# Replacements in a minibinder against Transcription factor E

The target is Transcription factor E from Thermoprotei.

Target sequence: MYGDTARKVIEHIIESGGSAPEETLGRDAGVKSNEARKILQKLANEALLTCRGKKVGDKVLHFWTLNLDQVEGILVNRLKRTREKLETLLKYEEENILYECPTCGRKYTLDNALDNDFRCPYDDTILMETNKEEIIELLKKKIKEIDDELRKLGVRVA

Starting binder: NREEEKFEMYLAYFIFLLLKYRGASRESLKRAAKLFMTHLRVFGVKEEEIKRVAREFKDKLSQ

Every structure and every change in binding described here comes from computation, not from experiment.

## The central face of binder helix 1

What happens when the starting binder receives Glu8Lys, Phe14Trp and Arg31Lys? Glu8 and Arg31 form salt bridges with target Arg78 and Glu149, while Phe14 rests on a hydrophobic patch of target Ile10, Leu43, Leu48, Leu49 and Leu66.

Result: A large predicted loss, with no reliable binding pose. Placing lysine opposite target Arg78 or crowding the patch could each be responsible.

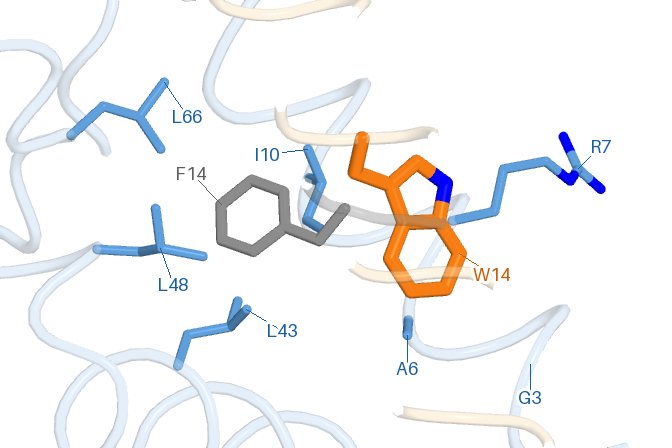
Phe14Trp near target Ile10, Leu43, Leu48 and Leu66, with the old side chain gray, the new one orange and target residues blue. Throughout, dashed lines are the polar contacts of just the one model drawn; the text follows the consensus of the predictions, so the two can differ.

How does Leu18Ala fare? Binder Leu18 lies against target Leu66 and Val71.

Result: This design is far superior by the score and becomes the incumbent, the best so far. Alanine touches both residues too, and binder Phe14 now reaches target Ile14. The smaller side chain may let the helix settle more comfortably.

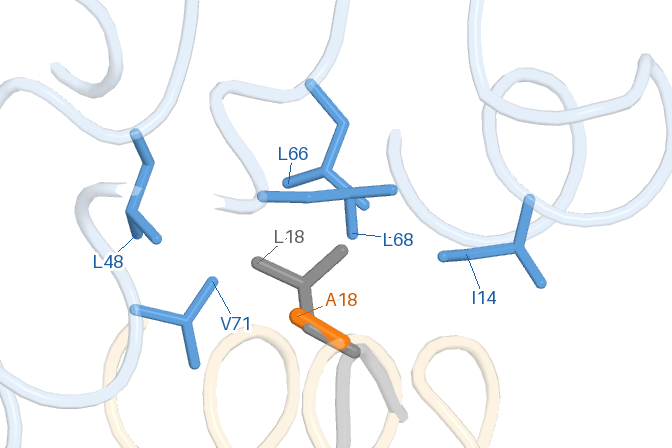
Leu18Ala beside target Leu66 and Val71.

What follows from Phe7His with Phe14Met? Binder Phe7 leans on target Lys42 and Glu46, and Phe14 spans the hydrophobic patch.

Result: Predicted binding is improved, and both replacements enter the incumbent. His7 hydrogen-bonds to target Glu46, while Met14 covers a narrower area, target Ile10, Leu43 and Leu48. Either a polar partner for the glutamate or a more flexible hydrophobic chain could account for the gain.

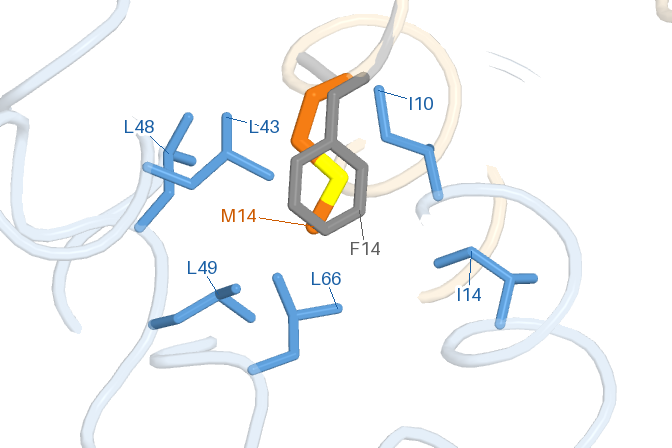
Phe14Met among target Ile10, Leu43, Leu48 and Leu66.

What do Met14Ala, Arg22Ile and Val42Ala do together? Binder Met14 occupies the patch, Arg22 pairs with target Glu72, and Val42 touches target Lys85, Leu86 and Leu89.

Result: The design is predicted to bind much more weakly. Ala14 reaches only target Ile10 and Ala42 only target Lys85, while Ile22 trades the salt bridge for contact with target Leu68 and Val71. Lost packing and lost charge pairing may both contribute.

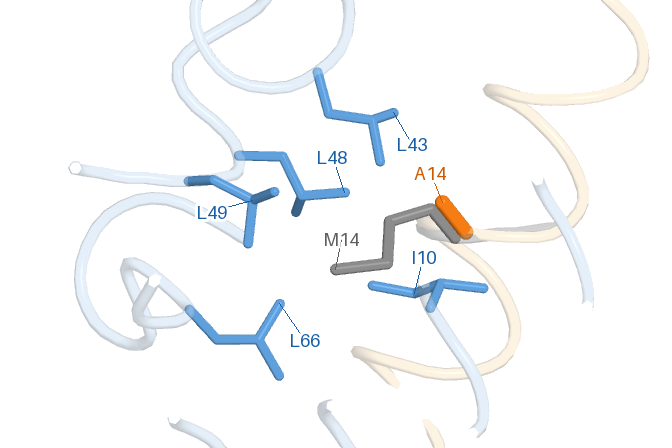
Met14Ala facing target Ile10, Leu43 and Leu48.

## The helix ends and the region around target Arg78

What is the effect of Glu8Ser? In the incumbent, Glu8 forms salt bridges with target Arg78 and Arg81, plus a backbone hydrogen bond to Arg78.

Result: By the model, binding is far less likely, and no dependable pose emerges. Short, neutral serine cannot pair with the arginines, which suggests that the acid is an anchor.

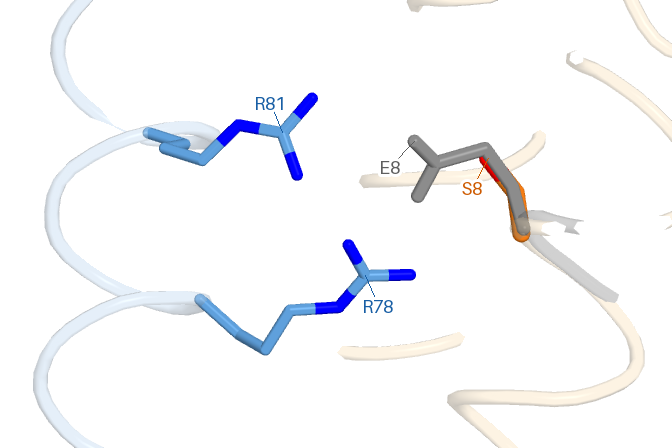
Glu8Ser, overlaid on the earlier design's pose, near target Arg78 and Arg81.

Where does Phe43Gln lead? Binder Phe43, in helix 2, rests against target Lys85.

Result: Predicted binding is sharply reduced. Glutamine hydrogen-bonds to target Lys85, but binder His7 loses its hold on target Glu46. The new bond is apparently a poor substitute for the ring's nonpolar bulk.

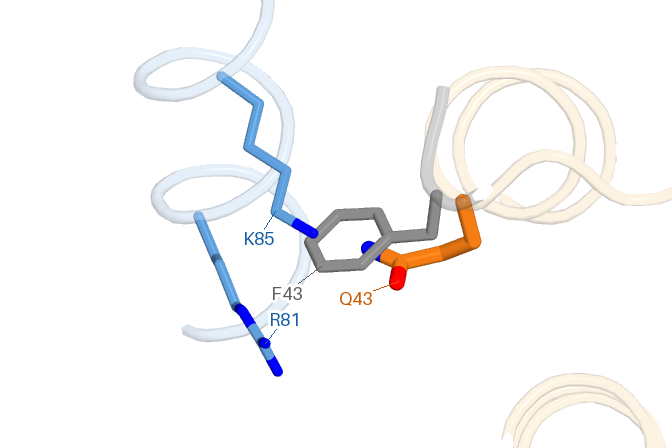
Phe43Gln beside target Arg81 and Lys85.

How does Arg2Asn compare with the incumbent? Binder Arg2 has no persistent contact with the target.

Result: It is inferior by the score. Asparagine makes no lasting contact either, and although contacts shift elsewhere, they offer no clear explanation.

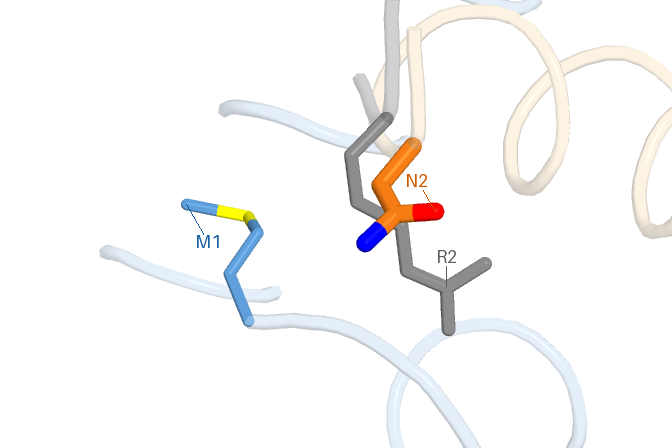
Arg2Asn near target Met1.

What comes of His7Trp with Ile15Glu? Binder His7 hydrogen-bonds to target Glu46, and Ile15 nestles against target Leu48 and Ile74.

Result: The pair brings a large predicted loss. Trp7 touches target Lys42 and Leu43 but gives up the hydrogen bond. Glu15 pairs with target Arg78, yet sits near the like-charged target Glu46. A charge in this partly hydrophobic site may cost more than its salt bridge repays.

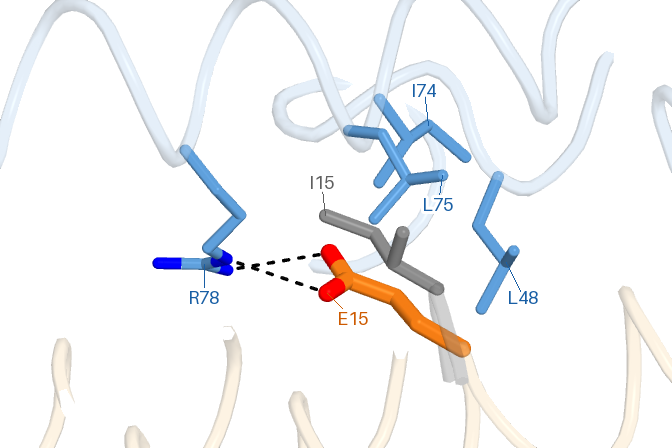
Ile15Glu among target Leu48, Ile74, Leu75 and Arg78.

What does Leu35Tyr change? Binder Leu35 contacts target Leu79, Glu145, Ile146 and Glu149.

Result: This design is predicted to bind far more weakly. Tyrosine hydrogen-bonds to target Thr82 and the backbone of Arg78 and Leu79, but abandons the helix carrying Ile146. Binder Glu8 also loses target Arg81. The ring probably fits poorly where leucine bridges two target helices.

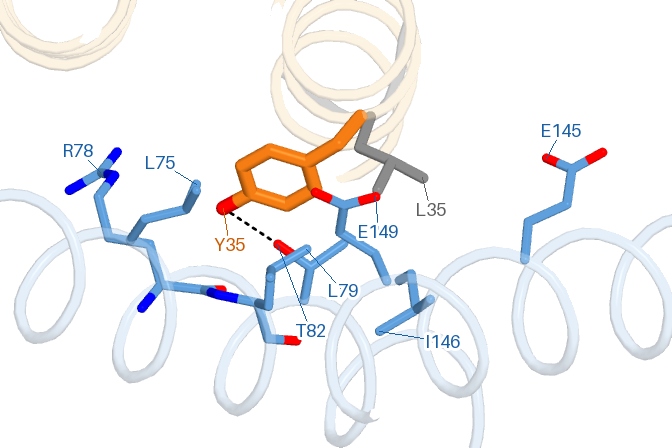
Leu35Tyr among target Arg78, Leu79, Thr82 and Ile146.

## The flanks of binder helix 1 and their neighbours

How do Lys6Phe and Leu17Gly fare together? Binder Lys6 lies against target Tyr2, and Leu17 against target Ile14.

Result: The design is far inferior by the score. Phe6 only grazes target Gly3, Gly17 hardly reaches target Ile14, and binder Tyr13 loses its hydrogen bond to target Glu11. Glycine may also destabilize the helix, though its share cannot be separated.

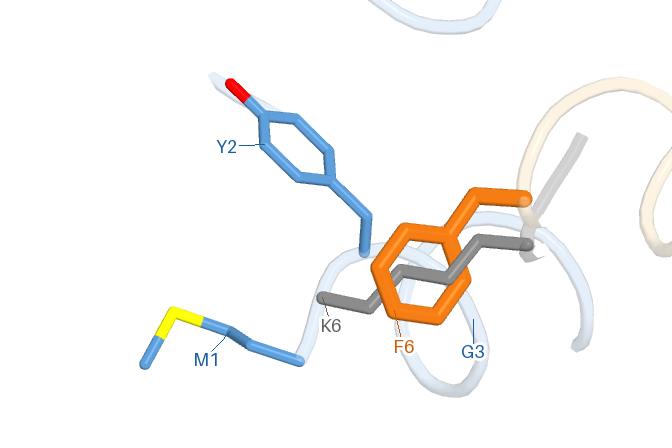
Lys6Phe near target Met1, Tyr2 and Gly3.

What happens with Tyr13Leu and Met14Tyr? Binder Tyr13 touches target Tyr2, Arg7 and Ile10 and hydrogen-bonds to target Glu11, while Met14 sits in the patch.

Result: Predicted binding is greatly reduced. Leu13 keeps target Arg7 and Ile10 but cannot make the hydrogen bond. Tyr14 bonds to the backbone of target Leu48 and reaches Leu66, leaving Leu43. The missing hydroxyl at 13 or the added bulk at 14 could be the cause.

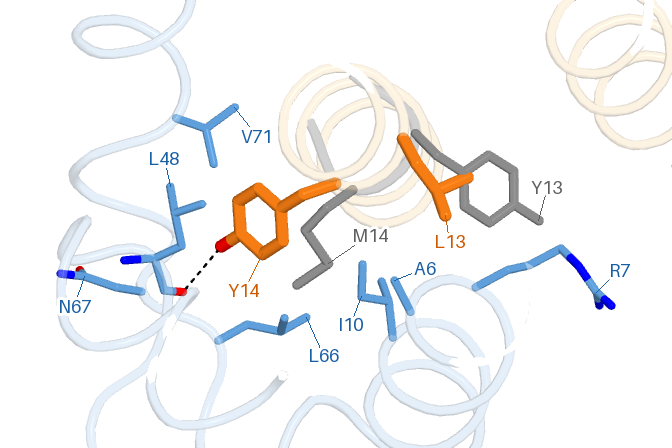
Met14Tyr and Tyr13Leu near target Arg7, Ile10, Leu48 and Leu66.

What follows from Ala18Pro, Leu19Glu and Arg31Glu? Binder Ala18 touches target Leu66 and Val71, Leu19 touches target Val71 and Leu75, and Arg31 pairs with target Glu149.

Result: A large predicted loss follows, and the binder cannot be placed with confidence. Each replacement is a plausible cause: proline disrupts helices, Glu19 brings charge to a nonpolar surface, and Glu31 would face another acid.

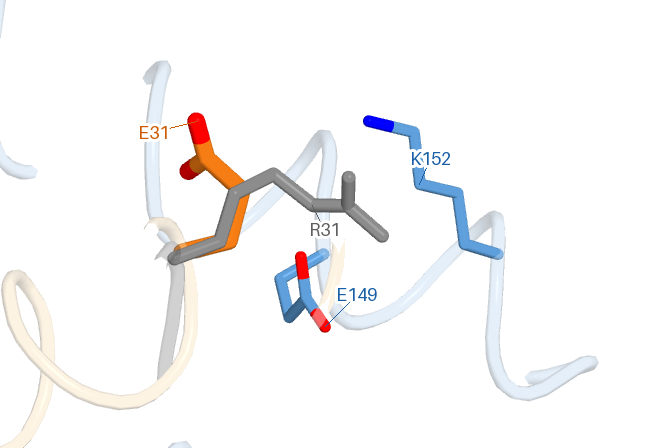
Arg31Glu, overlaid on the earlier design's pose, near target Glu149 and Lys152.

How does Tyr13Asn with Glu49Ala turn out? Binder Tyr13 lies along the target's first helix, bonded to Glu11, and Glu49 in binder helix 3 touches target Met1.

Result: The model finds this design much less likely to bind and gives no trustworthy pose. Asparagine is probably too short to cover the tyrosine's surface, though Glu49Ala may contribute.

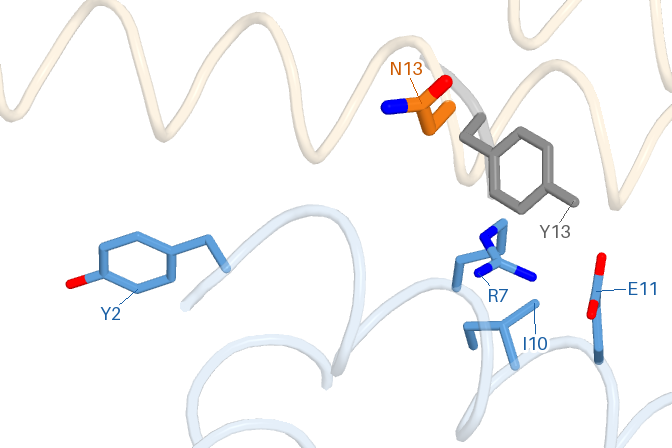
Tyr13Asn beside target Tyr2, Arg7, Ile10 and Glu11.

What is the effect of Ala12Trp? Binder Ala12 just brushes target Arg78.

Result: It is far inferior by the score. Tryptophan gains contact with target Leu75 and Arg78, but binder Glu8, Tyr10 and Leu35 all give up interactions. The large ring may wedge its neighbours out of position.

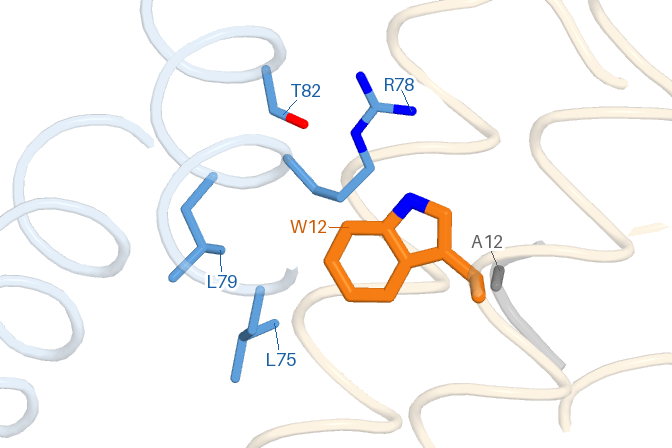
Ala12Trp near target Leu75, Arg78, Leu79 and Thr82.

What do Arg2Trp, Tyr13Asp and Glu56Asn do together? Binder Arg2 has no lasting partner, Tyr13 hydrogen-bonds to target Glu11, and Glu56 to target Tyr2.

Result: Predicted binding falls steeply, with no credible pose. Aspartate would remove the ring and put a negative charge near target Glu11, a likely problem, although the other replacements remain possible causes.

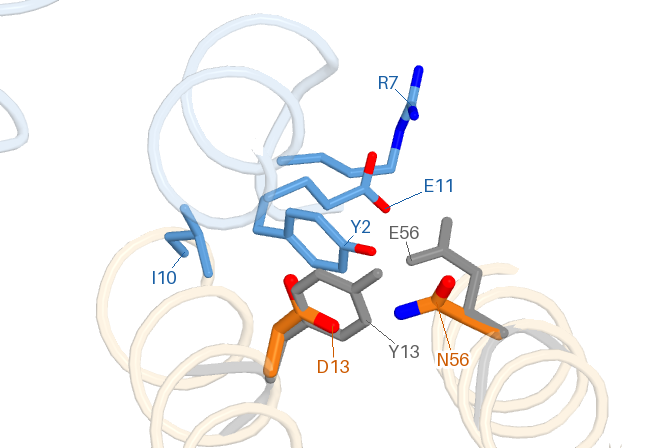
Tyr13Asp and Glu56Asn, overlaid on the earlier design's pose, near target Tyr2, Arg7 and Glu11.

Where does Phe43Thr lead? The incumbent's Phe43 ring lies against target Lys85.

Result: Binding is predicted to be much weaker. Threonine still touches target Lys85, but binder Glu8 loses target Arg81 and binder Thr38 loses target Lys142. Together with the glutamine result, this suggests that the ring helps hold the surrounding interface in place.

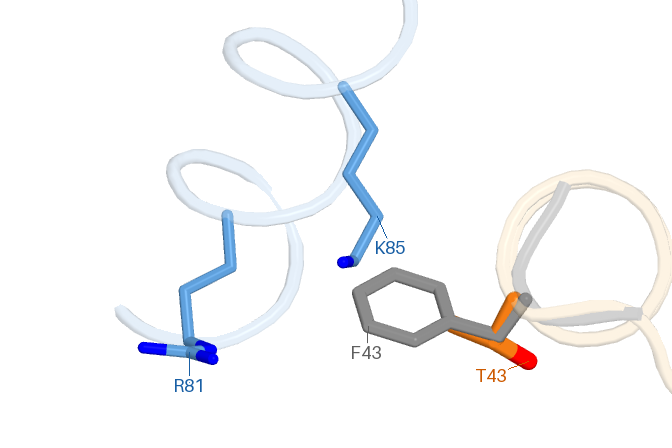
Phe43Thr beside target Arg81 and Lys85.

What comes of Tyr10Leu with Ala18Pro? Binder Tyr10 spreads across target Tyr2, Ala6, Ile39, Lys42 and Leu43, and Ala18 meets target Leu66 and Val71.

Result: This is a large predicted loss, without a well-defined pose. Leucine offers less surface than tyrosine, and proline may kink the helix. Both designs containing Pro18 lose their pose, but neither tests it alone.

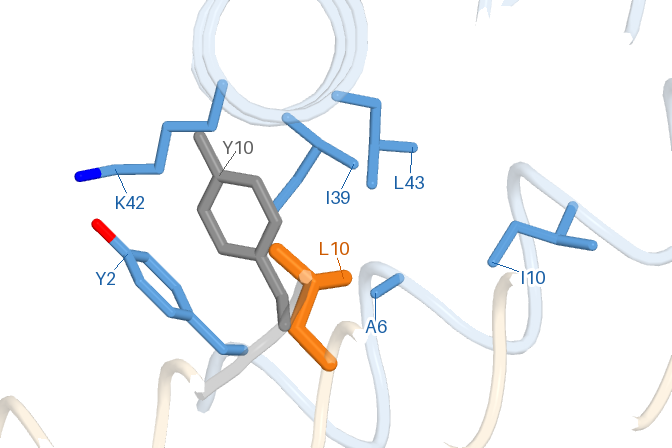
Tyr10Leu among target Tyr2, Ala6, Ile39, Lys42 and Leu43.

## Binder position 22 and the wider interface

How do Met14Phe and Arg22Asn fare? Binder Met14 contacts target Ile10, Leu43 and Leu48, and Arg22 forms a salt bridge with target Glu72.

Result: Predicted binding is reduced. Phe14 regains its broad coverage of the patch, while Asn22 touches only target Leu68. The lost salt bridge may be responsible, or methionine may simply fit better despite touching less.

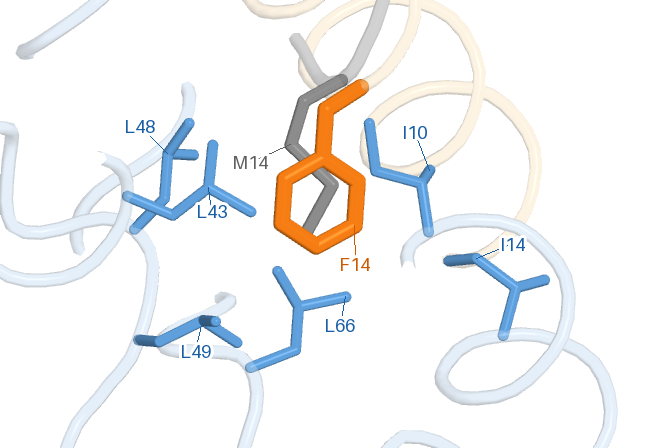
Met14Phe among target Ile10, Ile14, Leu43, Leu48, Leu49 and Leu66.

What happens with Lys6Glu, Arg22Lys and His39Arg? Binder Lys6 touches target Tyr2, Arg22 pairs with target Glu72, and His39 lies on target Arg78 and hydrogen-bonds to target Thr82.

Result: The design is predicted to bind more tightly and becomes the incumbent. Lys22 keeps the salt bridge, adding contact with target Leu68 and Val71 and a hydrogen bond to the Leu68 backbone. Arg39 keeps the bond to target Thr82 and adds one to the backbone of target Arg78, despite their like charges. Glu6 scarcely reaches target Gly3. The backbone bonds may explain the gain, but no replacement is isolated.

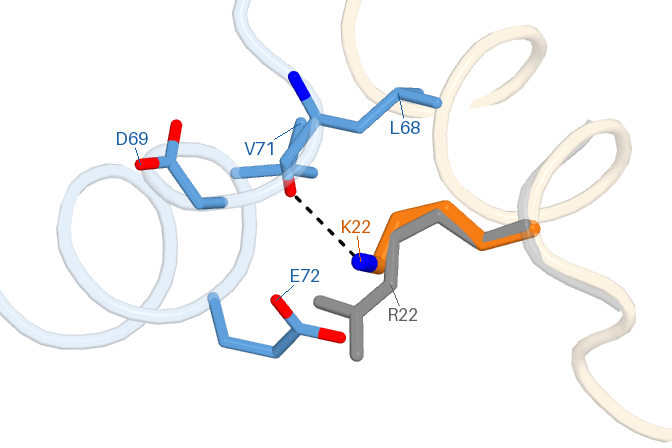
Arg22Lys beside target Leu68, Val71 and Glu72.

## What this target wants from a binder

The best design overall carries Lys6Glu, Phe7His, Phe14Met, Leu18Ala, Arg22Lys and His39Arg. It is far superior to the starting binder by the score, and its interface is modelled with confidence.

Best sequence: NREEEEHEMYLAYMIFLALKYKGASRESLKRAAKLFMTRLRVFGVKEEEIKRVAREFKDKLSQ

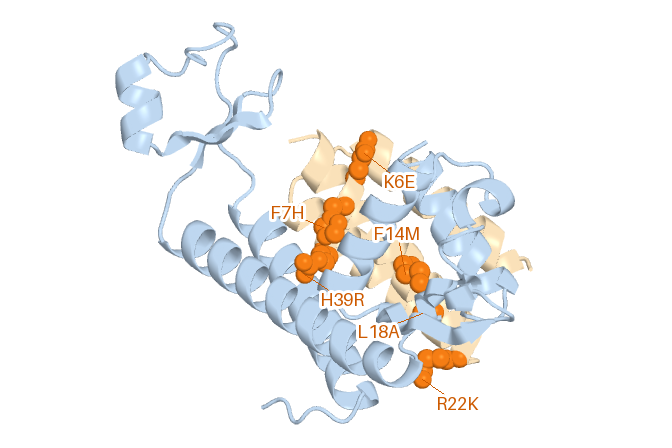
The whole final complex, with the target pale blue, the binder pale orange and side chains that differ from the start as orange spheres.

The predictions favor a hydrophobic face on binder helix 1, with Tyr10, Met14 and Ile15 covering target Ile10, Leu43 and Leu48, and small residues at 12 and 18. Alanine at 18 is the only gain traced to a single replacement. On helix 2, they favor leucine at 35, between target Leu79 and Ile146, and phenylalanine at 43, against target Lys85.

Around this core, they favor matched polar partners, above all binder Glu8 opposite target Arg78. With less certainty, because these were changed in groups, they favor His7 for target Glu46, Tyr13 for target Glu11, a positive residue at 22 for target Glu72, Arg31 for target Glu149, and Arg39 for target Thr82 and the Arg78 backbone.

The predictions argue against bulky rings at 12 and 35, polar substitutes at 43 and removal of the acid at 8. More tentatively, they discourage proline or glycine within helix 1 and acids at 15 or 19. An extra contact or hydrogen bond often accompanies a predicted loss, so each should be weighed against what it displaces.